# Mutating a minibinder against antibiotic biosynthesis monooxygenase

The surface of antibiotic biosynthesis monooxygenase covered by this binder had two neighbouring parts. One was a loop running into a short helix, with tyrosines, a proline, flanking arginines and exposed backbone. The other was a more polar helix face bearing an aspartate and a histidine.

Target sequence: MIARMWRGPVRKAQKQAYIEYLKETGLSDYAHTSGNRGVWLLCQDKGAEVEFTTLTLWDSIESIKAFAGEDYERARYYPRDREFLTRFDPKVEHFEVVEVAPR

Starting binder, 82 residues: SLREDFIEFLKELAEFSEEEIKEKKENDPFFASVFANFERLKKNGKFAFGEEVFAELKKIENTSSQKEFYEKAIEILEKKLQ

Backbone model:
């Protein structure tokens, strides 16, 4: 199982509007991609900005390629992300899920 | 909506030559990402565009002229938007 992590900061005033945009775009996209096992949409107050994180879980790298294409390390942006994001990381991080410790 | 967002993106693309688009894809990582995302959704975007619009986009996917494709895609995506 593979975790994929994307981060993107927005100005604090745009927090709520960007949540709605992410729900229309990235979160909806993940939900319709075979092999996605879930998503956490996280945010962290950084003062003037709020930093969003999507932490998504996938069956395999091949499952991720169905969403991200063959160059799966590249971030996937939507047209209006430019209106919100103050930074555009071109690549995202991937992690082998070594263990999930249920309670 | 994703449909409205990609209409505006396609209108931008239709204003550029193929060479200009190639240069933007090479020099603007954000543009390249949005471009690649549209190409993926063109193939798999029924959830974003709806079944009828998606089927019409598939009918024109082999249009050889990029500019002609963008113009047709805009027309299809604007159809029933209201």
């Amino acid at each position: 199982m593979i975790a994929r992590m994307w981060r993107g900061p927005v100005r604090k005033a745009q927090k709520q509007a960007y949540i709605e945009y992410l729900k229309e775009t990235g979160l909806s996209d993940y939900a319709h991609t075979s092999g996605n096992r879930g998503v956490w949409l996280l945010c962290q107050d950084k003062g003037a900005e709020v930093e969003f994180t999507t932490l998504t879980l996938w069956d395999s790298i091949e499952s991720i390629k169905a969403f991200a294409g063959e160059d799966y390390e590249r971030a996937r942006y939507y047209p209006r992300d430019r209106e919100f994001l103050t930074r555009f990381d071109p690549k995202v991080e991937h992690f082998e899920v070594v263990e999930v410790a249920p309670r | 909506s994703l449909r409205e967002d990609f209409i505006e993106f396609l209108k931008e693309l239709a204003e550029f030559s193929e060479e200009e688009i190639k240069e933007k894809k090479e020099n603007d990582p954000f543009f390249a990402s949005v471009f690649a995302n549209f190409e993926r959704l063109k193939k798999n975007g029924k959830f974003a565009f709806g079944e009828e619009v998606f089927a019409e986009l598939k009918k024109i996917e082999n249009t050889s002229s990029q500019k002609e494709f963008y113009e047709k895609a805009i027309e299809i995506l604007e159809k029933k938007l209201q």

At the start, the binder's third helix laid F30, S33, V34 and N37 along the target loop around Y77, Y78 and P79. Binder R40 and F47 reached target D29, while the first helix added contacts around target Y21 and P79.

A script chose the mutations, applying each set to the best design so far, called the template. All structures and effects described here are a structural model's predictions, plausible but untested by experiment.

## Design 1: V34D

Binder V34, in the third helix, rested against target Y77 and P79. Replacing it with aspartate was expected to hurt badly. The model could no longer place the binder reliably, probably because a charge between these rings would lose water without gaining a partner.

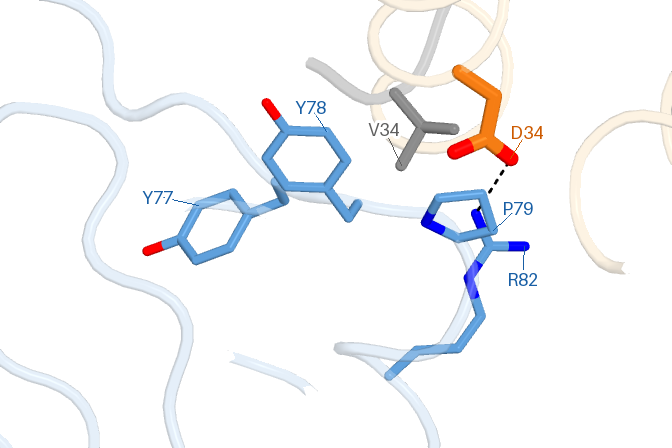
V34D near target Y77, Y78 and P79, with the old side chain gray, the new one orange and target residues blue. The close-ups each come from a single predicted structure, whose polar contacts are dashed; the description keeps to bonds found in a majority of the models.

## Design 2: A36T, R40K and L41M

Three third-helix residues changed together. Binder R40 had formed a salt bridge with target D29 and a hydrogen bond to the backbone of target F67. A36 only grazed target R76, as L41 did target D29 and Y78.

The predicted effect was strongly negative, and no dependable complex emerged. Lysine keeps arginine's charge but has fewer hydrogen-bonding groups, which may have mattered, although the other mutations could share the blame.

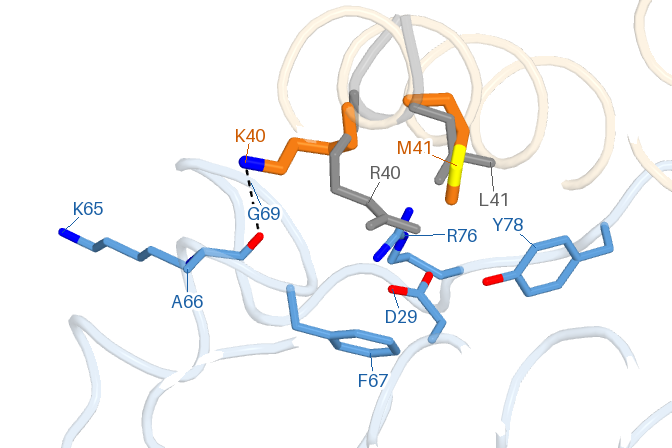
R40K and L41M beside target D29, F67, R76 and Y78.

## Design 3: L41Y and F47H

Tyrosine replaced the lightly engaged binder L41, and histidine replaced fourth-helix F47, which lay against target S28, D29 and H32. The prediction was essentially unchanged, so the template stayed.

Both new side chains hydrogen-bonded to target D29, while binder R40 lost its salt bridge there. The three may have been competing for one carboxylate.

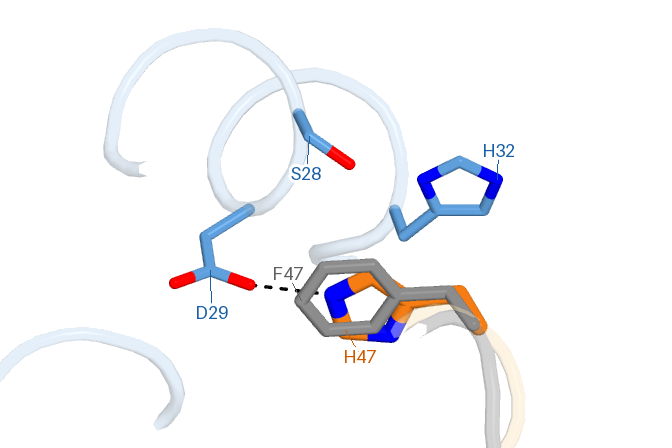
F47H with target S28, D29 and H32.

## Design 4: F30I and L41F

Binder F30, which nestled among target Y77, D81, R82 and F88, became isoleucine, while the peripheral L41 became phenylalanine. This pair was expected to hurt.

F41 settled against target D29 and Y78, but I30 did not reach target D81, and binder D5 ended up near the like charge of target E24. A shorter, beta-branched residue may have suited position 30 poorly, though neither mutation was tested alone.

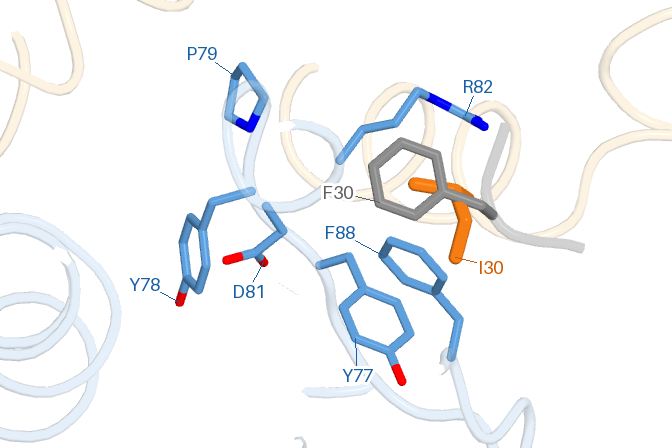
F30I among target Y77, D81, R82 and F88.

## Design 5: F30E, N37Y and R40Q

Glutamate replaced binder F30 beside target Y77 and F88, and glutamine replaced R40, the partner of target D29. Binder N37, which hydrogen-bonded to the target Y77 backbone and touched Y78, became tyrosine.

Together they had a large negative predicted effect, leaving the binder's position uncertain. Disturbing a hydrophobic contact, a backbone bond and a salt bridge at once was probably too much.

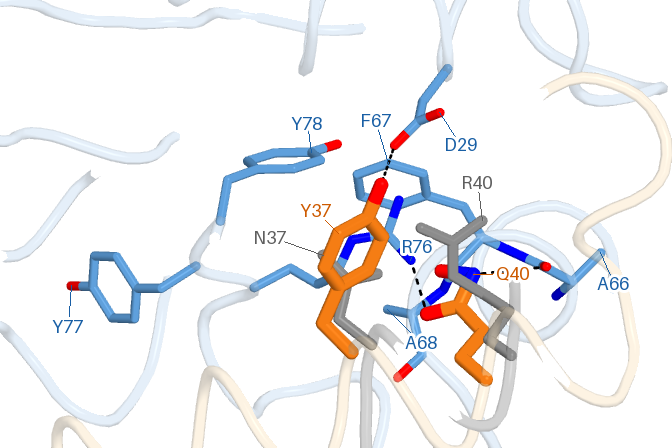
R40Q and N37Y near target D29, F67, Y77 and Y78.

## Design 6: F47T

Threonine took the place of the binder's F47 ring over target S28, D29 and H32. The predicted effect was neutral, and the mutation was not kept. T47 touched only target H32, while binder F6 gained contact with target Y78, suggesting that the large ring was dispensable.

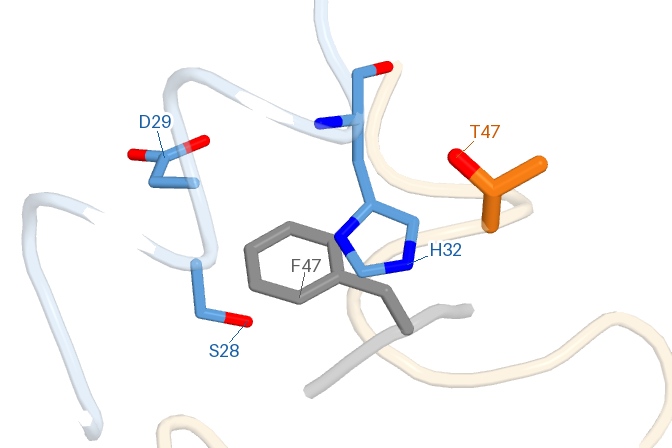
F47T beside target S28, D29 and H32.

## Design 7: F30R and F47Q

Two binder phenylalanines changed: F30, against target Y77, R82 and F88, to arginine, and F47, by target H32, to glutamine. They were expected to hurt severely, and the model found no convincing arrangement. Since position 47 had tolerated polar residues, the likelier cause was a positive charge beside target R82.

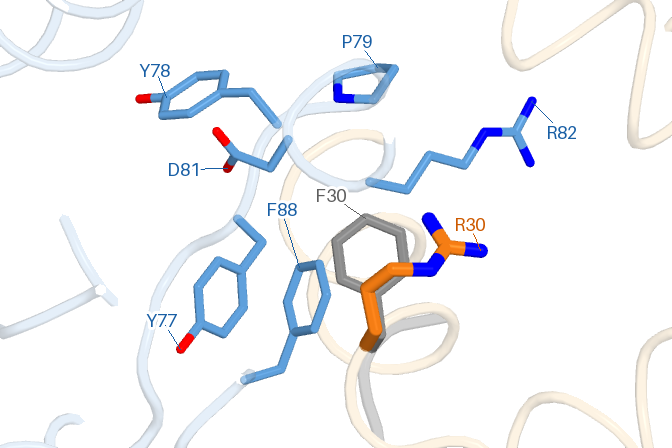
F30R with target Y77, D81, R82 and F88.

## Design 8: L2V, F30I and V34R

First-helix L2, which touched target T25 and Y78, became valine. Binder F30 and V34, both against target Y77, became isoleucine and arginine.

The predicted effect was sharply negative, with no trustworthy structure to inspect. A long, charged residue in valine's snug site seemed the main suspect, echoing V34D, but its share could not be separated.

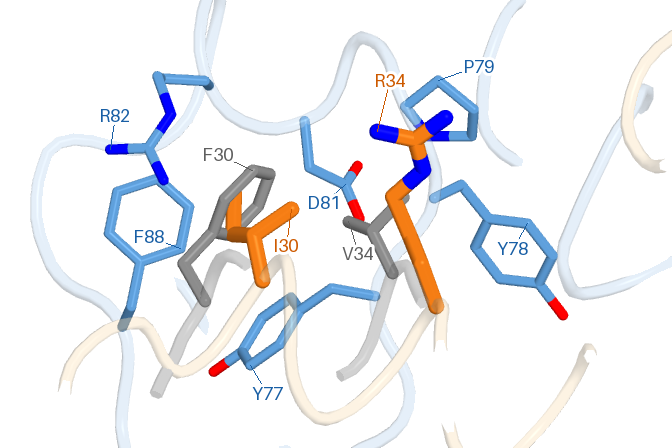
F30I and V34R near target Y77, P79, R82 and F88.

## Design 9: F9R, N37R and R40K

Arginines replaced first-helix F9, which skimmed target P79, and N37, which held the target Y77 backbone. Binder R40, paired with target D29, became lysine. The combination was expected to hurt.

R9 and K40 hydrogen-bonded to the backbones of target P79 and A66, respectively. However, the old bonds from positions 37 and 40 disappeared, R9 sat near target R82, and R37 approached target R76. Those losses and the repulsion plausibly outweighed the gains.

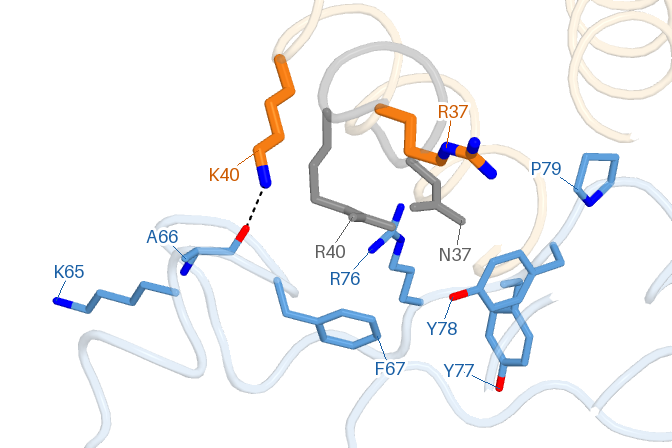
N37R and R40K alongside target A66, F67, R76 and Y77.

## Design 10: F30M

Methionine replaced binder F30 amid target Y77, D81, R82 and F88. This made little predicted difference, and the template kept phenylalanine. M30 reached the same residues, and binder E12 gained a salt bridge with target R82. The site apparently needed hydrophobic bulk more than an aromatic ring.

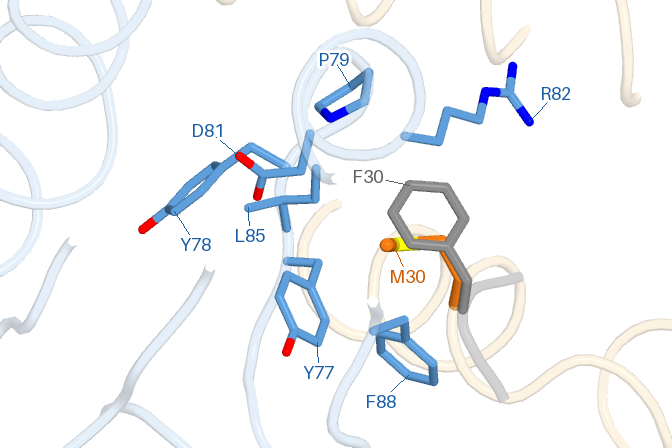
F30M among target Y77, D81, R82 and F88.

## Design 11: F47H

Binder F47, over target S28, D29 and H32, became histidine, this time alone. The predicted effect was positive, and this design became the template.

H47 stayed against target H32 and hydrogen-bonded to D29. That bond, made by neither phenylalanine nor threonine, was the likely advantage. Unlike in design 3, no tyrosine was sharing the aspartate.

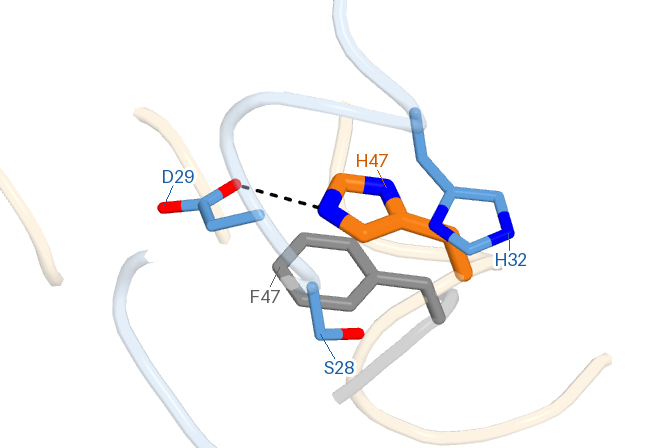
F47H next to target S28, D29 and H32.

## Design 12: V34L, N37L and H47V

In the new template, binder V34 touched target Y77, Y78 and P79, while N37 met target R76 and bonded to the Y77 backbone. Both became leucine, and H47, the partner of target D29, became valine.

The set was expected to hurt greatly, and the binder's placement became unreliable. Neither L37 nor V47 could offer a side-chain hydrogen bond, and L34 may have been too bulky.

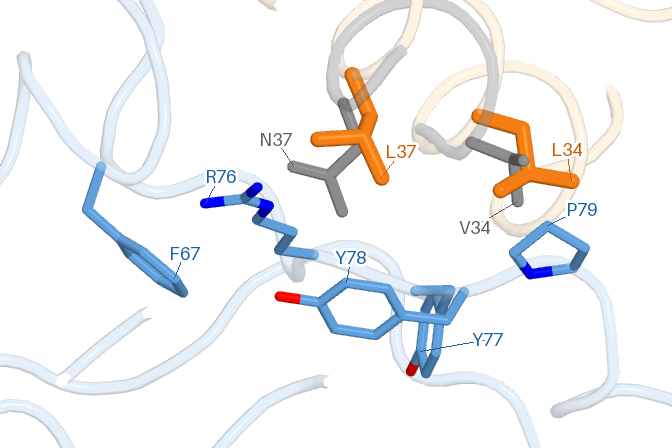
V34L and N37L by target R76, Y77, Y78 and P79.

## Design 13: N37Y

Binder N37, bonded to the target Y77 backbone, was changed to tyrosine on its own. A strongly negative effect was predicted.

Y37 still touched target R76 and found a hydrogen bond to target D29, but it gave up the backbone bond, and the binder's N-terminus lost contacts. The position seemed to need a short polar side chain that could engage the loop.

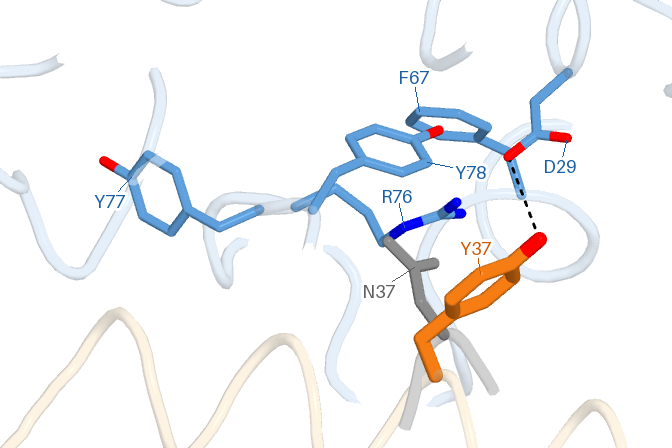
N37Y with target D29, R76, Y77 and Y78.

## Design 14: S33G and L41Y

Binder S33, which hydrogen-bonded to the backbones of target A75 and Y77, became glycine. L41, just brushing target D29, became tyrosine. The pair was expected to help, and both joined H47 in the template.

G33 made a backbone-to-backbone hydrogen bond with target Y77, Y41 bonded to target D29, and binder P29 gained contact with target F88 and P90. Losing the serine side chain may have let the helix sit closer. L41Y had brought no gain alongside F47H in design 3, hinting that glycine mattered, alone or through the pairing.

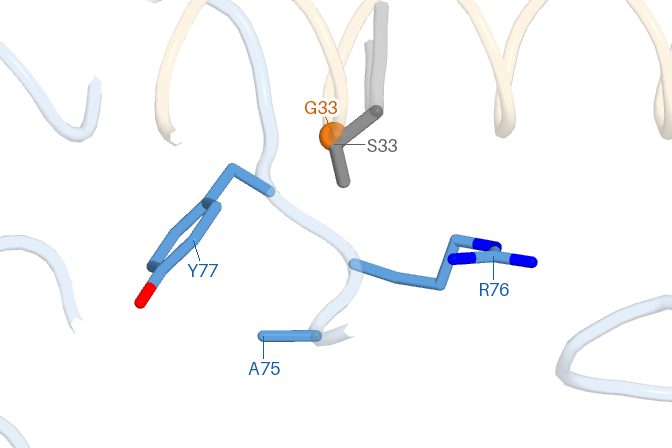
S33G against target A75, R76 and Y77.

## Design 15: Y41P

Proline replaced binder Y41, which leaned on and hydrogen-bonded to target D29. The predicted effect was negative, so tyrosine stayed.

P41 made no consistent contact with the target, and binder R40 lost its salt bridge to target D29. Proline lacks a backbone NH and may also have distorted the helix, so this did not cleanly reveal the tyrosine's worth.

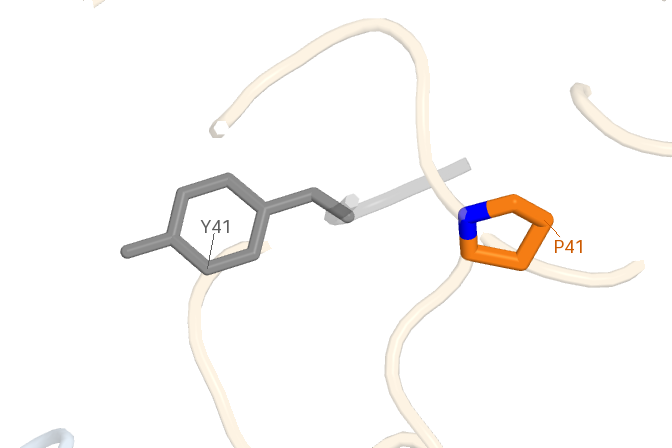
Y41P, with the old binder overlaid on the new pose and no target residue near enough to draw.

## Design 16: F6M, F30L and N37T

First-helix F6, against target P79, became methionine. Binder F30, now touching target P79, D81, R82 and F88, became leucine. N37, between target R76 and Y78 and bonded to the Y77 backbone, became threonine. These mutations were expected to help, and all were kept.

M6 still met target P79, and L30 fitted against target Y77, R82 and F88. T37 preserved the backbone bond and added one to target R76, while binder R40 gained contacts with target A66 and G69. Threonine's extra bond was a plausible contributor, but no mutation could be credited individually.

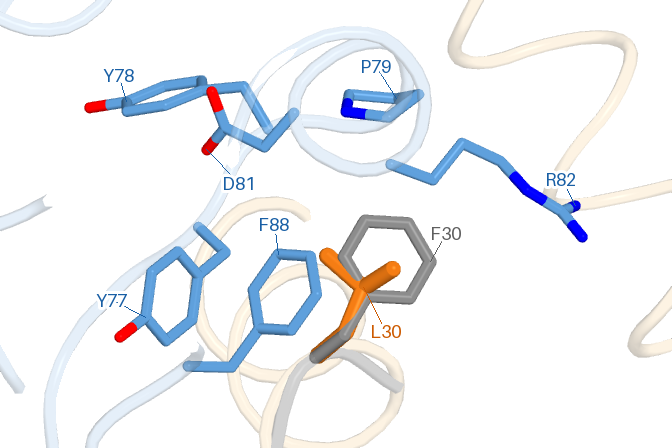
F30L amid target Y77, P79, R82 and F88.

## The final design

Design 16 was the best overall, carrying F6M, F30L, S33G, N37T, L41Y and F47H. It was predicted to be far better than the start, with a confidently modelled interface.

Final sequence: SLREDMIEFLKELAEFSEEEIKEKKENDPLFAGVFATFERYKKNGKHAFGEEVFAELKKIENTSSQKEFYEKAIEILEKKLQ

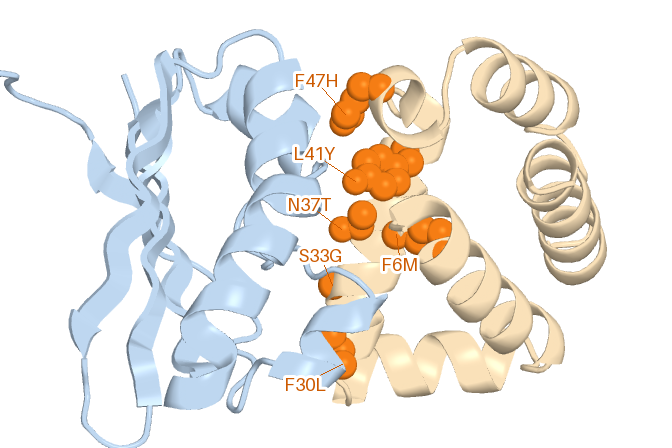
The final complex, with the target pale blue, the binder pale orange and side chains that differ from the start as orange spheres.

## What this target wants from a binder

The predictions favored a helix lying close along the target's R76 to P79 stretch. Binder position 30 suited a hydrophobic residue facing target Y77, R82 and F88: phenylalanine, methionine or, alongside other mutations, leucine. Position 34 did best with a compact valine against target Y77 and P79. Glycine at 33 and a short polar residue at 37, asparagine or threonine, held the target Y77 backbone, while binder D5 and a hydrophobic residue at 6 flanked target P79.

On the polar side, the model favored hydrogen-bond donors for target D29, most clearly histidine at binder position 47, with tyrosine at 41 helping only in company with G33. Arginine at 40 reached the target backbone around A66 and F67, and every design replacing it fared worse, though none changed it alone.

The predictions argued against charges at binder positions 30 and 34, bulky or nonpolar residues at 37, new arginines beside target R76 or R82, and proline at 41. The evidence was most direct for V34D, N37Y and Y41P, each tested by itself.